Side-chain swaps in a nanobody against an insect palmitoyl-protein hydrolase

The target was a palmitoyl-protein hydrolase from Hymenoptera, a type of enzyme that removes fatty acyl groups from proteins.

Target sequence: MSAAIRLSKGTIVSAANKHNATVIFFHGSGDTGENVRQWVDLLNKRELNFPHIKLMYPTAPSQPYTPNGGEISTVWFDRKAININVPEVRESIDSICKLASELIDQEVANGIPYNRIVVGGFSMGGALALHLAYRFKTSLAGCFAMSSFLNKNSLVYEALKNNNSTSAPPLIQFHGLRDELVPPAWGTETYKTLTDLDVKAEFVTLPNAFHELTRTEIQRLKEWILNVLPEKE

Starting nanobody, 119 residues: QVQLQESGGGLVQPGGSLRLSCAASGFTSDDSLLYWVRQAPEKGLEWVSTISGDDGTTYYKDSVKGRFTVSRDNAKNTLYLQMNSLKPEDAAQYYCATVGPSALGPHARGQGTQVTVSS

This is the structural model for those sequences.
């Protein structure tokens, strides 16, 4: 059952006016684009939309996932464990990054330049976004990662060390200080390692949050998105 | 962390009604959102309804609007879901939660309560 797959655009929220920028939001493990869109909208108290930005919420393909005993789940990539100290599964990550890159390239083919596209996500989806922005599509407008981490020897860090470019996309990270699934120390280490590699990043902590999205971070994300993707004339 | 205990599920005929309850112990903040989510066999978690703790605003998945009513008794720290005009597609394990379905792992939910609709 491993047919070749093109990644669907998923659930789309159209620009309310003239579309000239795109944000792609990747969900966490075991989820769907529809569900994460609903969660974001509930936290925002209404549909998250912008006059000039199309939002896309893709759904991951179903595949075996090692951390849950090999059960089939909607995950972007496989991993050996949810643990910062284990190696990444390169083949799995690169496979999904190629599919997600095609999605980005379709936006460019339809007239949205790379520097008007932001990628980001929650948990595993944020890790996918980091791989896209710093390994595969290094001219994007920005990246956001919510309750996410990169493994200690991540391919992202390798790519940044080998990159002679002076301009990596800006980053905003969010992390709950009560997160028991992805300890905040892992988010902090990811932030520090990326900034040591010259990524311009903000790190927003949420003292009372667990492994979750919150209203505070959605409001802050809206502000950040408008700063990196301002409305054009 | 809040402990949550769902109850009120059961077997009902199509068109029937059930009222689910969710007793919460521990904290709930003024800004807390409280969710009903459900999971049918061989399907993922699906959001059903939400109530805002601060102003009582309610939100519903389109397929249940007009049939389901979410409510909260703040004095009893209890969340309710009144389900009317039940359909076979409403059959599922129902959970209450303080996080949305994207973050609802086993550690963030109770055992759930089963709703079965015989056709």
């Amino acid at each position: 059952m491993s047919a070749a797959i093109r990644l669907s655009k998923g659930t789309i929220v159209s620009a309310a006016n003239k579309h000239n920028a795109t944000v792609i939001f990747f969900h966490g493990s075991g989820d769907t684009g529809e569900n994460v869109r609903q969660w974001v909208d509930l936290l925002n108290k209404r549909e998250l939309n912008f006059p000039h930005i199309k939002l896309m919420y893709p759904t991951a393909p179903s595949q075996p996932y090692t951390p849950n005993g090999g059960e089939i789940s909607t995950v972007w990539f496989d991993r050996k464990a949810i643990n910062i100290n284990v190696p990444e599964v390169r083949e799995s990550i690169d496979s999904i990054c190629k599919l997600a890159s095609e999605l980005i390239d379709q936006e460019v083919a339809n007239g949205i330049p790379y520097n008007r596209i932001v990628v980001g996500g929650f948990s595993m989806g944020g890790a996918l976004a980091l791989h896209l922005a710093y390994r595969f599509k290094t001219s994007l407008a920005g990246c956001f990662a919510m309750s996410s981490f990169l493994n200690k020897n991540s391919l992202v860090y390798e790519a940044l060390k080998n990159n002679n470019s002076t301009s990596a996309p800006p980053l905003i990270q969010f992390h709950g200080l009560r997160d028991e699934l992805v300890p905040p120390a892992w988010g902090t280490e990811t932030y520090k390692t990326l900034t040591d590699l010259d990524v311009k990043a903000e790190f927003v902590t949420l003292p009372n949050a667990f492994h979750e999205l919150t209203r505070t971070e959605i409001q802050r994300l809206k502000e950040w998105i408008l700063n990196v993707l301002p409305e054009k004339e | 962390q809040v402990q949550l205990q769902e109850s009120g599920g059961g077997l009902v005929q199509p068109g029937g009604s059930l009222r689910l309850s969710c007793a919460a112990s521990g904290f709930t903040s003024d800004d807390s959102l409280l969710y009903w989510v459900r999971q049918a066999p061989e399907k993922g978690l699906e959001w059903v309804s939400t109530i805002s703790g601060d102003d009582g605003t309610t939100y519903y998945k389109d397929s249940v609007k007009g049939r389901f009513t979410v409510s909260r008794d703040n004095a009893k720290n209890t969340l309710y879901l009144q389900m009317n005009s039940l359909k076979p597609e409403d059959a599922a394990q129902y959970y209450c939660a303080t996080v949305g379905p994207s973050a609802l792992g086993p550690h963030a939910r109770g055992q759930g309560t089963q709703v079965t609709v015989s056709s």

The site on the target combined a helical face bearing Asn35, Trp39 and Leu42 with loops that included Gly28 to Asp31, Ser123, and Asn208 to Thr214. Residues are numbered sequentially along each chain, without an antibody numbering scheme. All structures and effects on binding were computed rather than measured, and are best read as plausible estimates.

The first variant combined Asp54→Leu in the binder's CDR2 with Val99→Ala in CDR3. The starting design could not be placed reliably on the target, so neither old residue had assignable contacts. Predicted affinity following the swaps turned out lower. The variant could not be placed either, which left the loss unexplained.

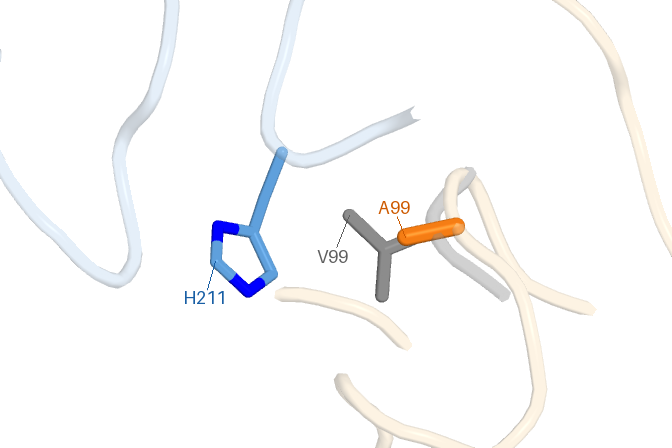
Val99→Ala near target His211, with the old binder laid onto the new pose, the old side chain gray, the new one orange and the target's residues blue. Each close-up shows one of several predicted models, with close polar atoms joined by dashes; the text goes by what most predictions agree on, which may be fewer bonds.

Leu33→Thr put a smaller, polar side chain at a CDR1 position whose partners were unknown. Relative to the starting design, it was predicted to bind worse. Its position on the target remained uncertain, and no contact could account for the result.

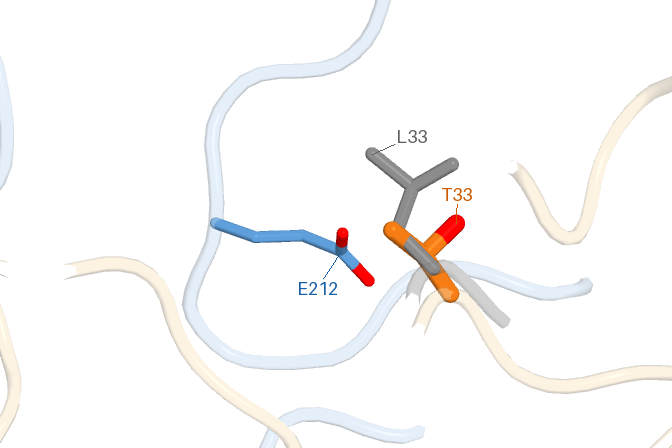
Leu33→Thr near target Glu212, with the old binder laid onto the new pose.

Ser102→Trp and Ala103→Tyr replaced two small CDR3 residues, also without known partners, with aromatic ones. The modelled interface bound about as well as before, and the swaps were not kept. The variant did adopt a defined pose, with Trp102 against target Asp31, Asn35 and Trp39, and Tyr103 against target His211. Plausible contacts alone did not amount to a predicted gain.

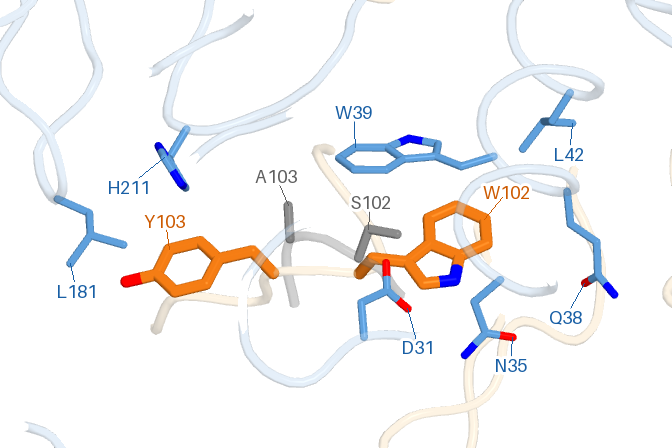
Ser102→Trp and Ala103→Tyr among target residues including Asp31, Asn35, Trp39 and His211.

Thr50→Arg introduced a long, positive side chain into CDR2, where the threonine's contacts were undefined. Its computed effect was to reduce binding relative to the start. No dependable pose emerged to show whether size or charge was responsible.

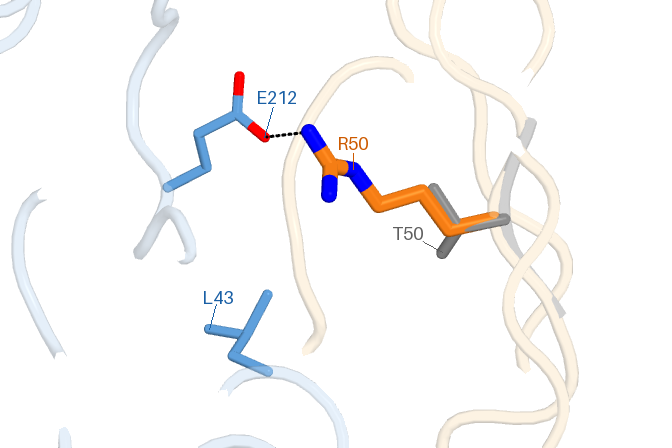
Thr50→Arg near target Leu43 and Glu212, with the old binder laid onto the new pose.

Tyr35→Phe removed a hydroxyl from CDR1 while Ser102→Phe added a ring to CDR3, again with no earlier contacts for comparison. Predicted affinity turned out essentially unchanged, and the starting design remained the best so far. Binder Phe35 lay against target Trp39, and Phe102 against target Asp31 and Asn35. Once more, an aromatic residue at position 102 came with a defined pose but no evident advantage.

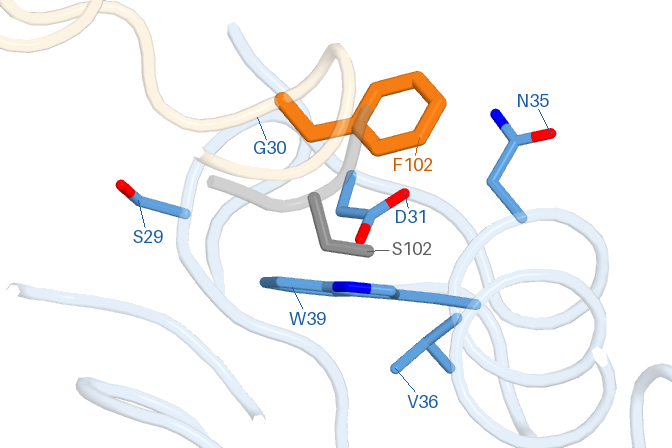
Ser102→Phe beside target Ser29, Gly30, Asp31, Asn35, Val36 and Trp39.

Asp30→Glu lengthened an acidic side chain in CDR1, and Pro101→Ile replaced a proline in CDR3; neither old residue had established partners. Relative to the start, this variant was predicted to bind better, and it became the best design so far. Ile101 rested against target Asn35, whereas Glu30 found no consistent partner. Removing the proline may have let CDR3 settle against the helix, although the two swaps were not tested apart.

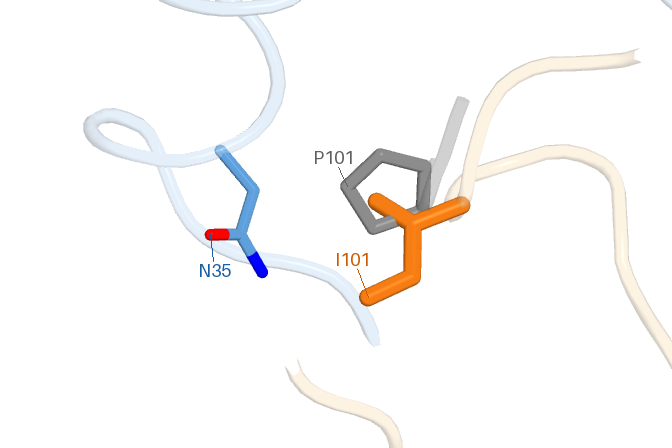
Pro101→Ile beside target Asn35.

On this background, Tyr35→Phe was paired with Gly100→Thr. Binder Tyr35 had both packed against and hydrogen-bonded to target Trp39, which Gly100 only grazed. The modelled interface bound far worse, and the pair was dropped. The binder no longer had a reliable pose. Phenylalanine lacks the hydrogen-bonding hydroxyl, and threonine may have crowded the tryptophan or strained the loop. Phe35 had appeared earlier without an overall penalty, which cast some suspicion on Thr100, but the background had been different.

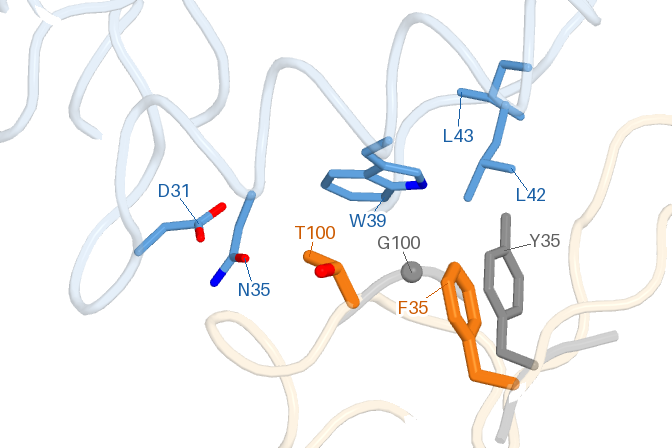
Tyr35→Phe and Gly100→Thr near target Asp31, Asn35, Trp39, Leu42 and Leu43.

Tyr59→Asp and Thr98→Lys each introduced a charge. The CDR2 tyrosine had leaned on target Leu42, and the CDR3 threonine had lightly touched target Glu212. The predicted effect was to reduce binding sharply relative to the best design so far. No new contacts could be assigned. A carboxylate is a poor substitute for a ring against leucine, though the lysine may also have contributed.

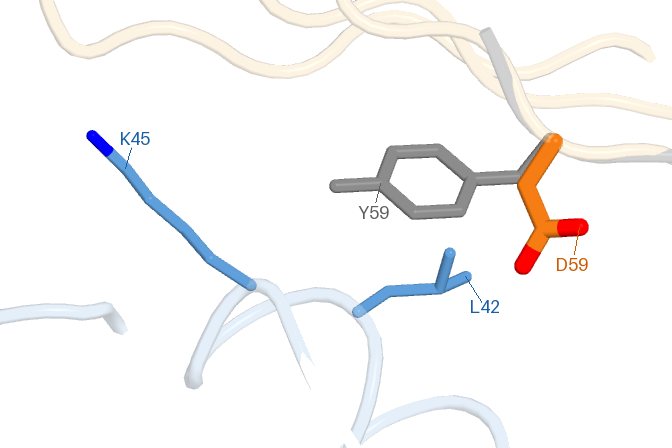
Tyr59→Asp near target Leu42 and Lys45, with the variant laid onto the earlier design's pose.

Asp55→Thr and Tyr59→Met altered the same CDR2 tyrosine over target Leu42, along with an aspartate just within reach of target Lys45. Computed affinity turned out far lower. The pose was again uncertain. Both variants lacking Tyr59 were consistent with a need for its flat ring or its hydroxyl, neither of which methionine supplies, but each carried a second swap, here one that removed a negative charge near a lysine.

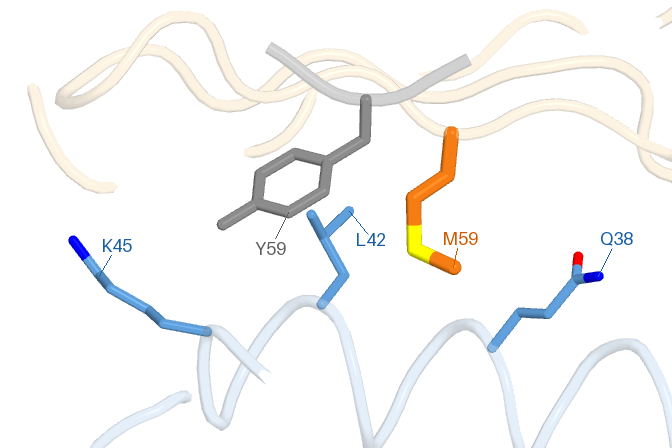
Tyr59→Met near target Gln38, Leu42 and Lys45.

Ala103→Ile enlarged a CDR3 side chain that had rested on target Trp39. Relative to the best design so far, it was predicted to bind far worse. The binder could no longer be placed with confidence. Since the larger tyrosine had been accommodated here in another background, the likely difficulty was isoleucine's branched, wholly nonpolar character more than size alone.

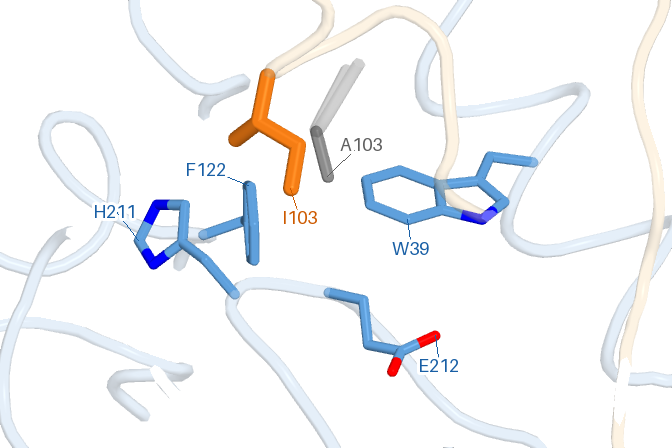
Ala103→Ile among target Trp39, Phe122, His211 and Glu212.

Ala103→Gly removed the same alanine's methyl group from beside target Trp39. The modelled interface bound better, and the swap was carried forward. Gly103 only brushed target Trp39, Phe122 and His211, but its neighbours gained contacts. Binder Ile101 now packed against target Asp31, while Ser102 hydrogen-bonded to the backbone of target Gly28 and, through its own backbone, to target Asp31. Glycine probably let CDR3 seat more closely against this polar loop.

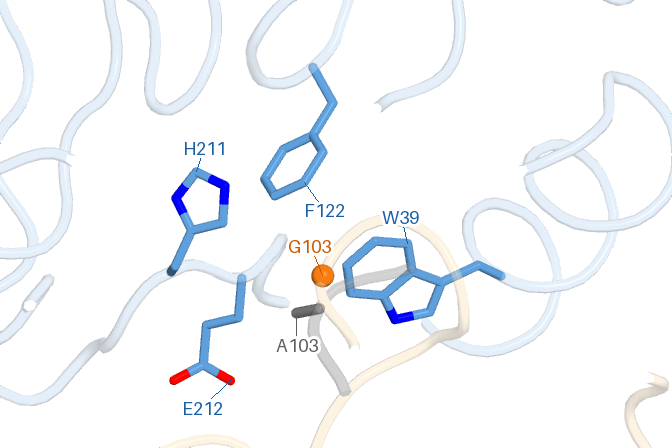
Ala103→Gly among target Trp39, Phe122, His211 and Glu212.

Ser29→Lys in CDR1 came with Gly103→Leu. Binder Ser29 had made glancing contact with target Glu212, as had Gly103 with target Trp39, Phe122 and His211. The computed effect was a large reduction in binding. No trustworthy pose remained. The lysine's share was unknown, but the resemblance to the isoleucine result suggested that position 103 was ill suited to bulky aliphatic groups.

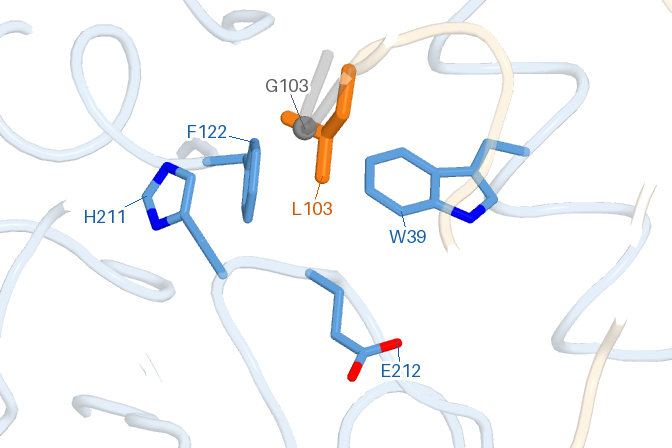
Gly103→Leu among target Trp39, Phe122, His211 and Glu212.

Phe27→Asn exchanged a CDR1 ring that skimmed target Arg178 for a small amide. Predicted affinity turned out higher, making this the best design so far. Asn27 touched the arginine just as lightly, so the contacts did not explain the gain. An effect on the shape of CDR1 was one possibility.

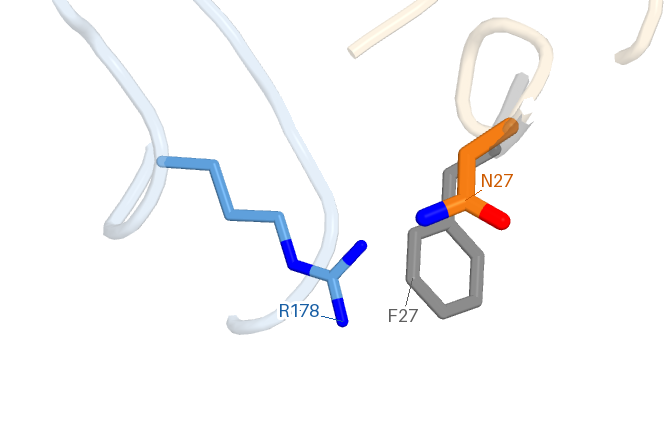
Phe27→Asn near target Arg178.

Val99→Leu extended a CDR3 side chain that had sat against target Glu212. Relative to the best design so far, it was expected to bind far worse. Leu99 reached target His211 as well as Glu212, and binder Asp31 was no longer close to the like charge of that glutamate, but binder Ser102 lost its packing against target Gly28. The longer side chain may have displaced CDR3, at a cost that outweighed both apparent benefits.

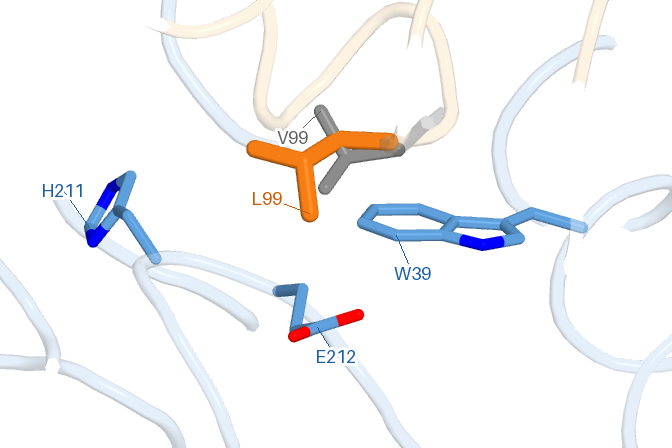
Val99→Leu near target Trp39, His211 and Glu212.

Glu30→Ser shortened and neutralized a CDR1 residue that by now lay against target Thr214. The modelled interface bound much the same, and glutamate was retained. Ser30 touched target Asn208 instead, suggesting that this edge of the site could accept either polar side chain and did not depend on the charge.

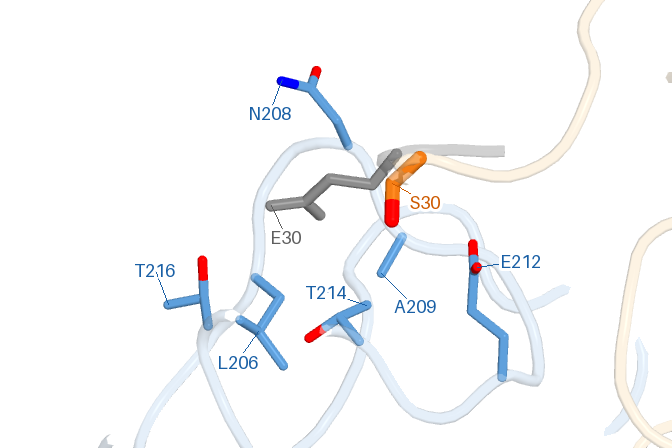
Glu30→Ser among target residues including Asn208, Ala209, Glu212 and Thr214.

Ser32→Asp and Gly103→Asp added a carboxylate to both CDR1 and CDR3. The serine had no consistent target partner, and the glycine lay loosely beside target Trp39, Phe122 and His211. The predicted effect was to improve binding greatly, and both swaps were kept. Asp103 hydrogen-bonded to target Ser29, Ser123 and His211, formed a backbone-to-backbone hydrogen bond with that Ser29, and packed against target Leu181 and His211. Elsewhere, the backbones of binder Glu30 and Trp47 gained hydrogen bonds to target Glu212 and Asn35, respectively, while Ser102 lost its packing against target Trp39.

Asp32 still made no steady contact, so Asp103 was the likelier source of the gain, though no variant isolated it. Serine hydroxyls and a histidine ring can donate hydrogen bonds to a carboxylate, compensating for the water it sheds. Leucine and isoleucine, only somewhat larger, offer these groups no partner, whereas glycine may simply have avoided the mismatch.

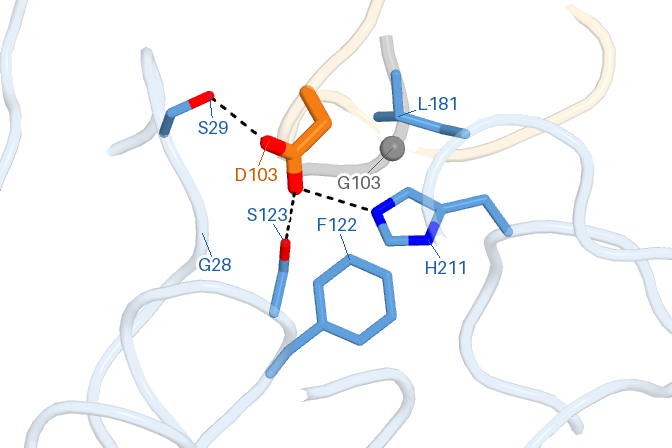
Gly103→Asp among target Gly28, Ser29, Phe122, Ser123, Leu181 and His211, with the old binder laid onto the new pose.

This variant was the best overall and was predicted to bind far better than the start, with a confidently modelled interface. It differed from the start by Phe27→Asn, Asp30→Glu, Ser32→Asp, Pro101→Ile and Ala103→Asp.

Final sequence: QVQLQESGGGLVQPGGSLRLSCAASGNTSEDDLLYWVRQAPEKGLEWVSTISGDDGTTYYKDSVKGRFTVSRDNAKNTLYLQMNSLKPEDAAQYYCATVGISDLGPHARGQGTQVTVSS

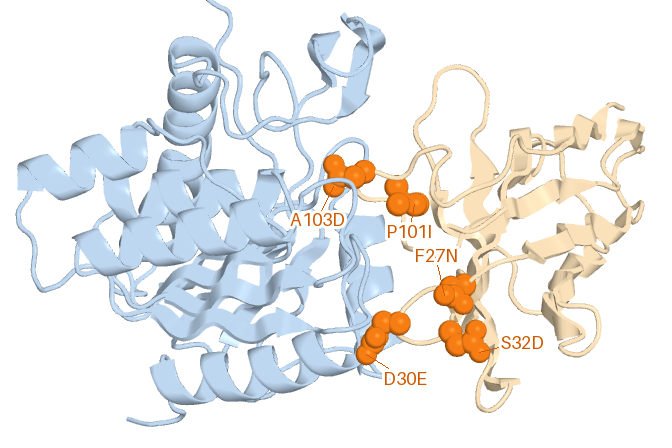
The whole final complex, with the target pale blue, the binder pale orange and the side chains that differ from the start as orange spheres.

Taken together, the predictions favored a binder whose CDR3 matched the polar groups around target Ser29, Ser123 and His211. That meant a short hydrogen-bond acceptor, aspartate, at position 103, with Ser102 bonding to target Gly28 and Asp31, Ile101 packing against target Asp31 and Asn35, and a compact valine at 99 beside target Glu212. Aromatic residues covered the helical face: binder Tyr35 met target Trp39, framework Trp47 met target Gln38 and Leu42, and Tyr59 lay on that leucine while hydrogen-bonding to target Arg215. In CDR1, asparagine was preferred to phenylalanine at 27, and position 30 accepted glutamate or serine. The predictions disfavored bulky aliphatic residues at 103 and leucine at 99 and, on the weaker evidence of paired swaps, replacing Tyr59 or changing Tyr35 and Gly100 together.